Side-chain chemistry of an antibody Fv designed against a PqqD family protein

The site on this PqqD family protein from Ignavibacteriota posed a problem of mixed chemistry. Acidic and basic side chains lay among hydrophobic ones on its helices and loops, so a binder had to cover nonpolar surface without leaving buried charges unpaired. All structures and effects described here came from computed models and their interface scores, not from experiment.

Target sequence: MSTFFIPENLAVSDSGFLFLPNTGETFSLNEMGRVIFRMLQQKRSEEEIIAEICSEYQVDRSIVSRDVDDFVSQLKNYSLIKVA

Starting Fv: VH: QVQLQQSDAELVKPGASVKISCKASGYSDIFGRIHWVKQKPEQGLEWIGYINLNTGNTKYNEKFKGKATLTADKSSSTAYMQLNSLTSEDSAVYFCKMAYGGYWGQGTTLTVSS VL: DIVMTQSQKFMSTSLGNRVSVTCKASQNIKDSVAWFQQKPGQSPKTLIYSASNRQSGVPDRFTGSGSGTDFTLTINNVQSEDLAEYFCQQSYSESLTFGGGTKLEIK

Structure prediction before any mutation:
């Protein structure tokens, strides 16, 4: 079970605006991205996030798993989350 | 309420290139991948590849490597497919689609005529 | 590649009847199957996802069943508007593949 956590220096708004003070970079999450990021803030596992999305959006697990993996990989690439 | 709007039909000569667009609008939460699908008259559906609008990551059906190039403009929520070195075998209707909500674009008819 | 086979290319039926369209996968794909309806001159429309779940807005007379390698789309009480071609699709792999299609004709 993969567990993620939010870097200490990341500024996060309720609207999904993300700011890294050290680099000055900004990011904007769409609605689905905000839902996933909120679950990451709640320390939900990737598996739990996938199950929630399957239930909410009426789409099969194989599709969701791949799309969540892509999103999480992007967050890692920008240092917006870390693996525990 | 998500809508996938594709660019207009194209009539082109052999050897040319064409770029087909697919714009997501409405509830425009493009999570995941936009897939491209080819359908020749009286034939089945053939998967070309996908692009992830958020990451730019792509994957192609081996048959279409070198024929199709998938790109995206994240700011406009638009996916593009360029088809190169057109022949009559490329004459088809091309669809974009996404899995979440089961949405399909209206299709773009490409006619390659000498 | 995962091959999806629809062995019946054409089917003919009468209004009110029940028909079943079958699809076989070349390997176990669990329930990662979708079914589409395509009417002449139109884009495909999603009917079923995850083998058995109806997409929103799809009439109850469309049902999906099966898992593993054998999948079925059943149309109960066939209506005149069901004249269409029906395709299965696997999404178990990130490289999608489609069945060859089954054309339903209504007498």

Heavy-chain residues carry the prefix H:, light-chain residues L:, and target residues no prefix. Numbering is sequential along each chain and follows no antibody scheme.

In the starting model, H:Y100 lay against Y57, V59, I63 and V64 and hydrogen-bonded to D67. H:R33 formed salt bridges with D67 and D70, while light-chain serines bonded to D60 and S62. Each round modified the best design so far, called the parent sequence.

Round 1 introduced H:G32D in CDR-H1, and predicted affinity increased. The glycine had only grazed D67, and the aspartate found no steady partner. However, H:R33 no longer sat close to the similarly charged R66, so the benefit may have been an indirect relief of repulsion. The substitution was carried forward.

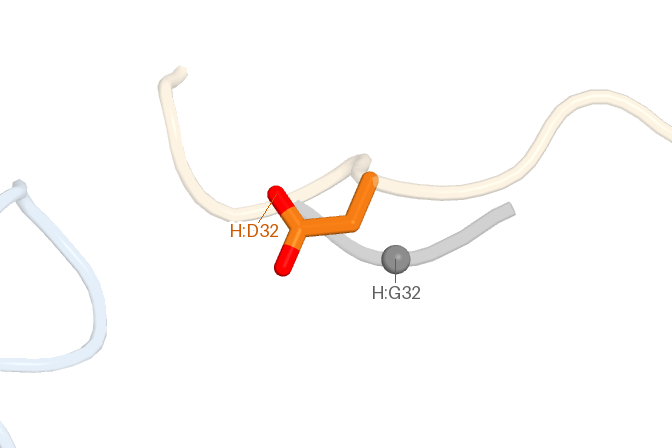
H:G32D, with the old binder laid onto the new pose, the old residue gray and the new orange; target residues, blue in close-ups, were too distant to draw. Throughout, dashed lines are the polar contacts of just the one model drawn; some don't hold up in repeat predictions, and the text doesn't count them.

Round 2 combined H:A99L, L:V33K and L:S50F and was far inferior by the score. In the parent sequence, H:A99 of CDR-H3 touched I63, L:V33 of CDR-L1 brushed D60, and L:S50 of CDR-L2 hydrogen-bonded to D60. The variant could not be placed reliably and was dropped. A phenyl ring cannot replace a hydroxyl's bond to a carboxylate, although any of the three changes could have been responsible.

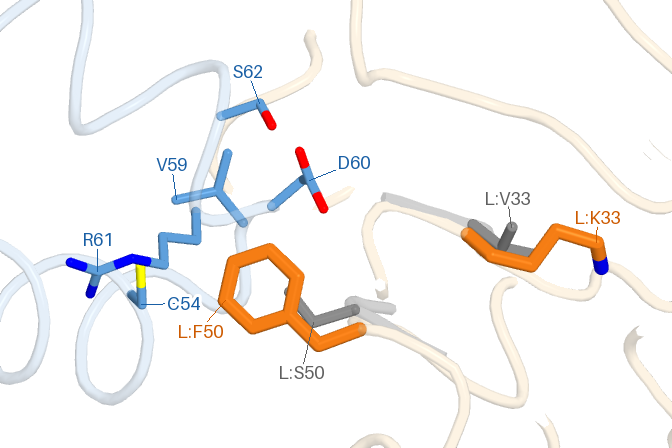
L:S50F and L:V33K laid onto the earlier pose, with C54, V59, D60, R61 and S62.

In round 3, H:I30L, L:Q55F and L:S56A left predicted affinity about the same. Leucine met Y57 as isoleucine had. In CDR-L2, both side-chain hydrogen bonds to Q58 disappeared, but L:F55 still rested against it and L:A56 kept the backbone bond. H:D29 also lost a bond to the E31 backbone. These bonds seemed either to be worth little or to be compensated, and the parent sequence stayed.

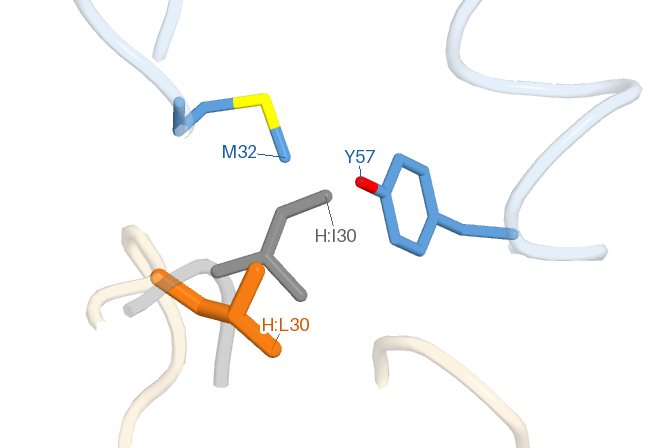
H:I30L beside target residues M32 and Y57.

Round 4, with L:S32R, L:R54M and L:Y92F, underperformed severely in silico and was discarded. L:S32 had hydrogen-bonded to D60 and S62, whereas L:R54 had scarcely reached Q58, and L:Y92 had held R66 through its backbone. No dependable complex emerged. Crowding by a long arginine in the serine's place was a plausible cause, though it was not tested alone.

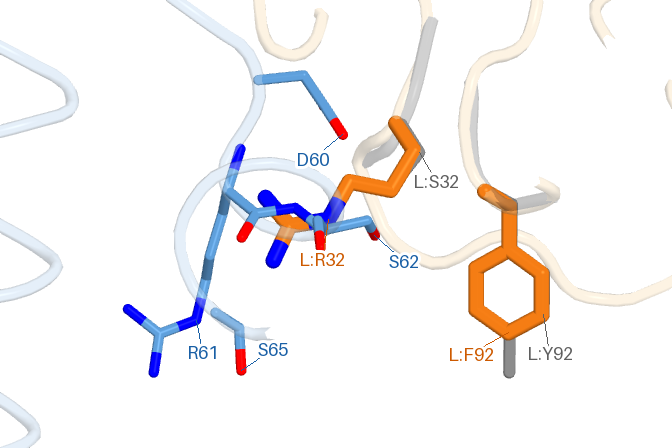
L:S32R and L:Y92F laid onto the earlier pose, with D60, R61, S62 and S65.

Round 5 made the single substitution L:S91K in CDR-L3, and predicted affinity decreased sharply. The serine had hydrogen-bonded to D60, touched I63 and bonded to R66 through its backbone. With lysine, the model settled on no credible binding mode. Despite a charge complementary to D60, the side chain was probably too long for this spot, and it was not kept.

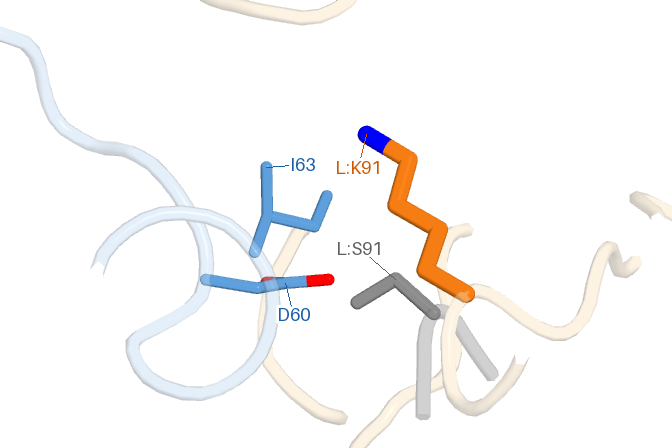
L:S91K with target residues D60 and I63.

H:A99E, in round 6, was level with the parent sequence by the score and was not adopted. Glutamate lay against I63 as alanine had, presumably through its methylene groups, and gained no salt bridge. The position evidently had room for more than a methyl group.

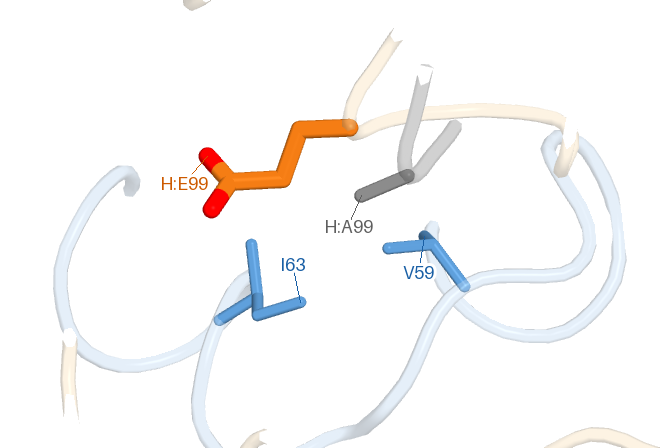
H:A99E near target residues V59 and I63.

Round 7 paired H:R33Y with H:G102L and proved far inferior by the score. H:R33 had formed a salt bridge with D67, and H:G102 had made marginal contact with Q58. The variant had no trustworthy placement and was set aside. Losing the charge pair could explain this, as could replacing a flexible glycine in CDR-H3.

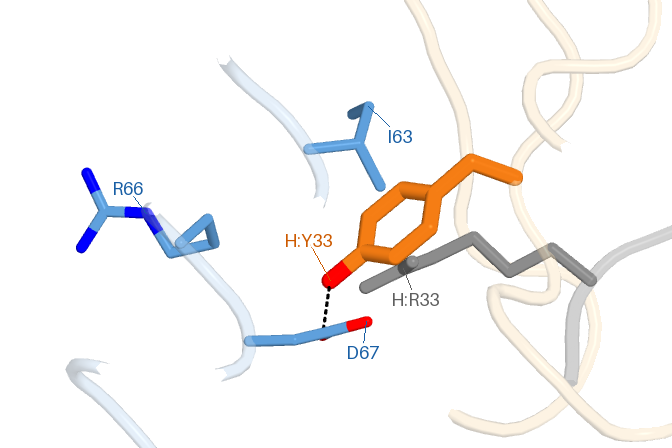
H:R33Y with target residues I63, R66 and D67.

In round 8, H:A99Y with L:Q55F outperformed the parent sequence in silico, and both were retained. Tyrosine kept the contact with I63, and phenylalanine lay against Q58 without the glutamine's hydrogen bond. H:Y100 additionally reached I53, while L:S50 lost a hydrogen bond to D60. Broader nonpolar contact may have outweighed the lost bonds. The neutral result of round 3, which included L:Q55F, hinted at a role for the tyrosine without isolating it.

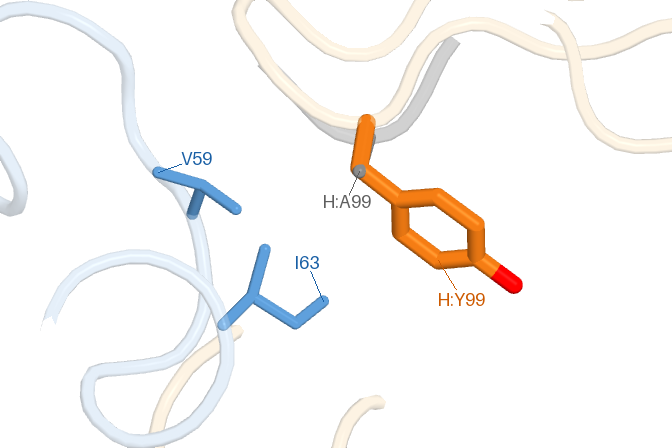
H:A99Y near target residues V59 and I63.

Round 9 tested L:E94D in CDR-L3, with no appreciable change in predicted affinity. The shorter aspartate kept the contact with R66 and added a salt bridge to it. Such a pair may repay little more than the cost of stripping water from its charges. Glutamate remained in the parent sequence.

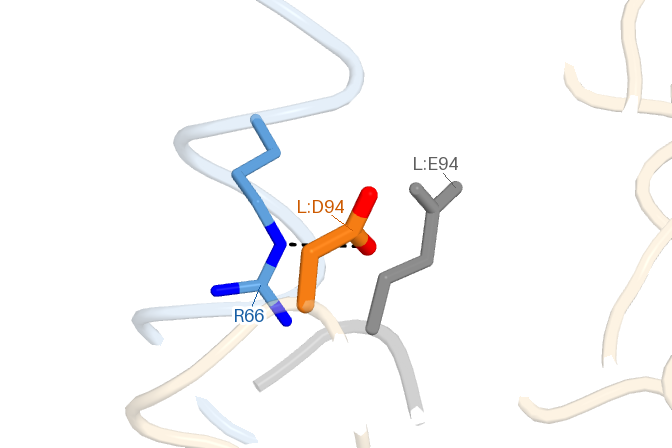
L:E94D beside target residue R66.

Round 10 brought together H:Y100K, L:S91A and L:Y92F, and predicted affinity decreased steeply. H:Y100 had contacted M32, I53, Y57, V59, I63 and V64 while hydrogen-bonding to D67. Lysine could in principle pair with D67, but would cover that hydrophobic patch poorly. Alanine removed the hydroxyl that L:S91 offered D60, whereas L:Y92 had needed only its backbone for R66. The variant, which was rejected, gave no reliable complex in which to separate these effects.

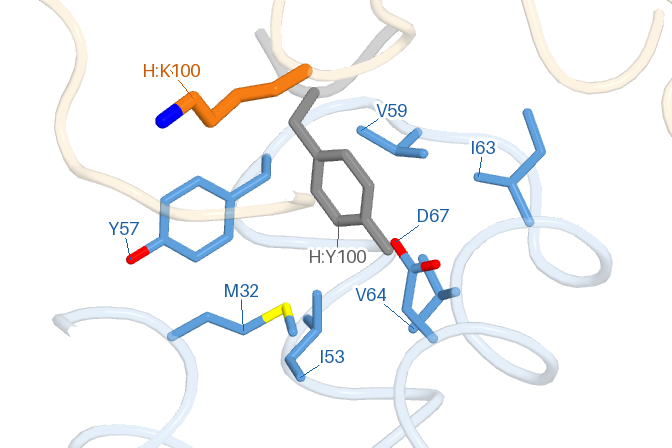
H:Y100K among target residues M32, I53, Y57, V59, I63, V64 and D67.

The round 11 set of H:F31W, L:Y49N and L:F55Y was inferior by the score and was not retained. Tryptophan kept the phenylalanine's contacts with M32 and D67 but lost I36 and F71. In the framework, L:N49 still touched V59 but traded ring contact with Q58 for a bond to its backbone. L:Y55 stayed against Q58, to which L:R54 gained a backbone bond and L:S56 lost a hydrogen bond. The new polar contacts apparently did not make up for the lost packing.

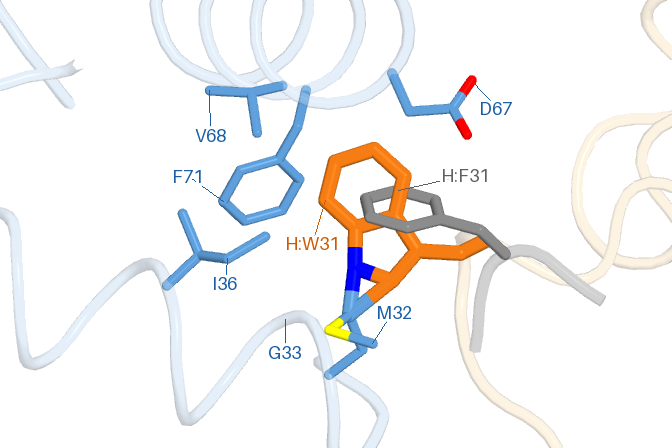
H:F31W with target residues M32, G33, I36, D67, V68 and F71.

With H:I30L, H:L53P and L:S95L in round 12, predicted affinity increased, and all three entered the parent sequence. H:I30 had by then touched only M32, whereas leucine reached E31, M32 and Y57. The other two positions had no steady target contact before or after. H:F31 left M32, I36 and D67 and made a backbone bond to N30, while H:D32 met M32 and H:N54 met N30. This suggested a resettling of CDR-H1 and CDR-H2. Leucine could not be credited alone, having also been part of the neutral round 3.

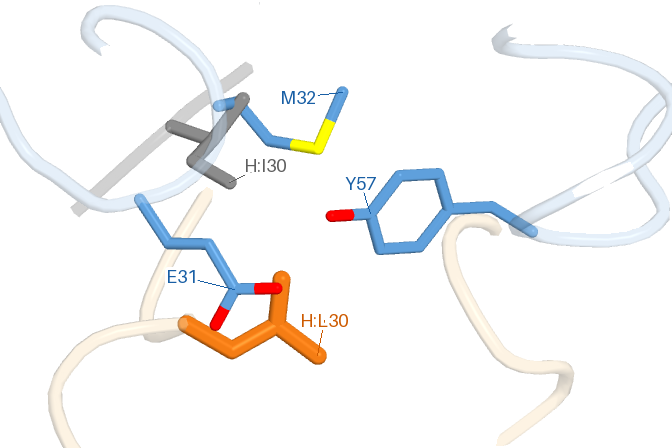
H:I30L, with the old binder laid onto the new pose, beside E31, M32 and Y57.

L:L96A in CDR-L3 underperformed in silico in round 13, so leucine stayed. It had only skimmed R66, and alanine made no steady contact. H:Y100 regained I63 and V64, but H:D32 lost its bond to N30 and its contact with M32, and H:R33 no longer pressed against D67. These changes in the other chain suggested that the leucine helped support the heavy-chain loops.

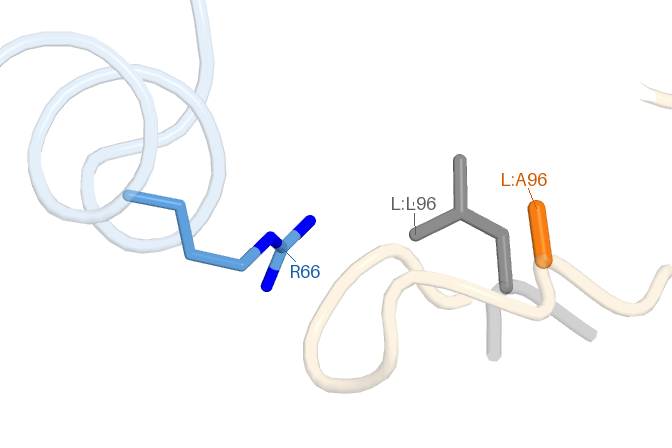
L:L96A with target residue R66.

Round 14 applied H:F31L, H:Y100T and L:Y49W, and the result was far inferior by the score. Threonine kept M32 and the hydrogen bond to D67 but lost I53, Y57 and V59. H:L31 touched F71 instead of bonding to N30, and L:W49 added C54 to its contacts with Q58 and V59. The Fv shifted, and L:S50 gained a bond to D60. H:D29 lost its salt bridge to R34, and both it and H:L30 parted from E31. A hydroxyl without the tyrosine ring seemed insufficient, though the changes were not separated. None was kept.

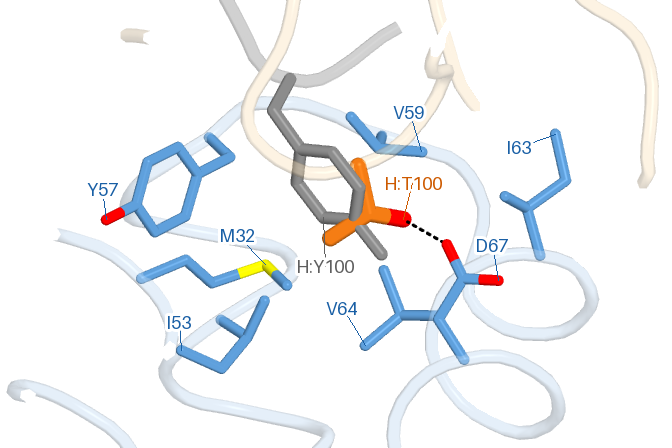
H:Y100T among target residues M32, I53, Y57, V59, I63, V64 and D67.

In round 15, L:S50Y with L:S91Y greatly underperformed the parent sequence in silico and was discarded. L:S50 had bonded to D60 through its backbone, and L:S91 had engaged D60, I63 and R66. The variant's position on the target was left uncertain. Two large rings probably could not fit around D60, consistent with rounds 2 and 5.

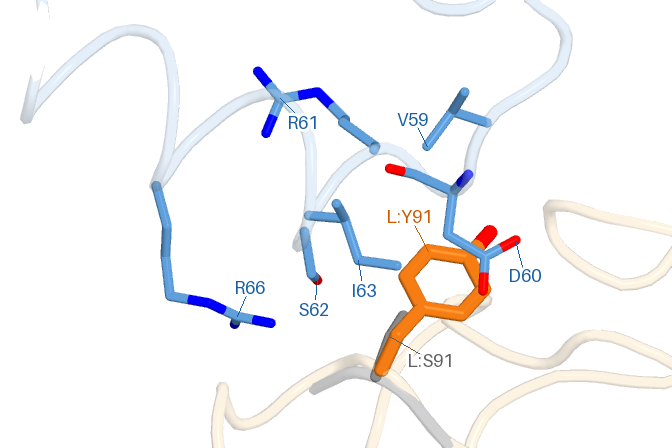
L:S91Y laid onto the earlier pose, with V59, D60, R61, S62, I63 and R66.

The best design overall came from round 12 and carried H:I30L, H:G32D, H:L53P, H:A99Y, L:Q55F and L:S95L. It was far superior to the starting Fv by the score, although its interface was predicted with only moderate confidence.

Final Fv: VH: QVQLQQSDAELVKPGASVKISCKASGYSDLFDRIHWVKQKPEQGLEWIGYINPNTGNTKYNEKFKGKATLTADKSSSTAYMQLNSLTSEDSAVYFCKMYYGGYWGQGTTLTVSS VL: DIVMTQSQKFMSTSLGNRVSVTCKASQNIKDSVAWFQQKPGQSPKTLIYSASNRFSGVPDRFTGSGSGTDFTLTINNVQSEDLAEYFCQQSYSELLTFGGGTKLEIK

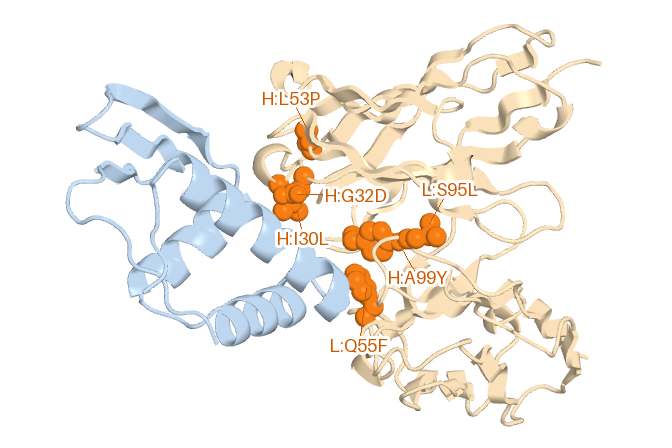
The final complex, with the target pale blue, the binder pale orange and side chains that differ from the start as orange spheres.

For this target, the predictions favored an interface built around H:Y100, with its ring on M32, I53, Y57 and V59 and its hydroxyl bonded to D67, which also paired with the positive H:R33. They favored flanking aromatics, with H:Y99 on I63 and L:Y49 and L:F55 at Q58. In CDR-H1 they favored aspartate at H:32 and accommodated leucine at H:30. Around D60 and S62, they preferred small, polar serines at L:32, L:50 and L:91. Many of these preferences rested on combined substitutions.

The predictions argued against enlarging those serines, removing the ring of H:Y100 or the charge of H:R33, and trimming L:L96. An extra salt bridge to R66 brought no evident gain. Overall, they favored covering the hydrophobic patch with rings while keeping the side chains around D60 small.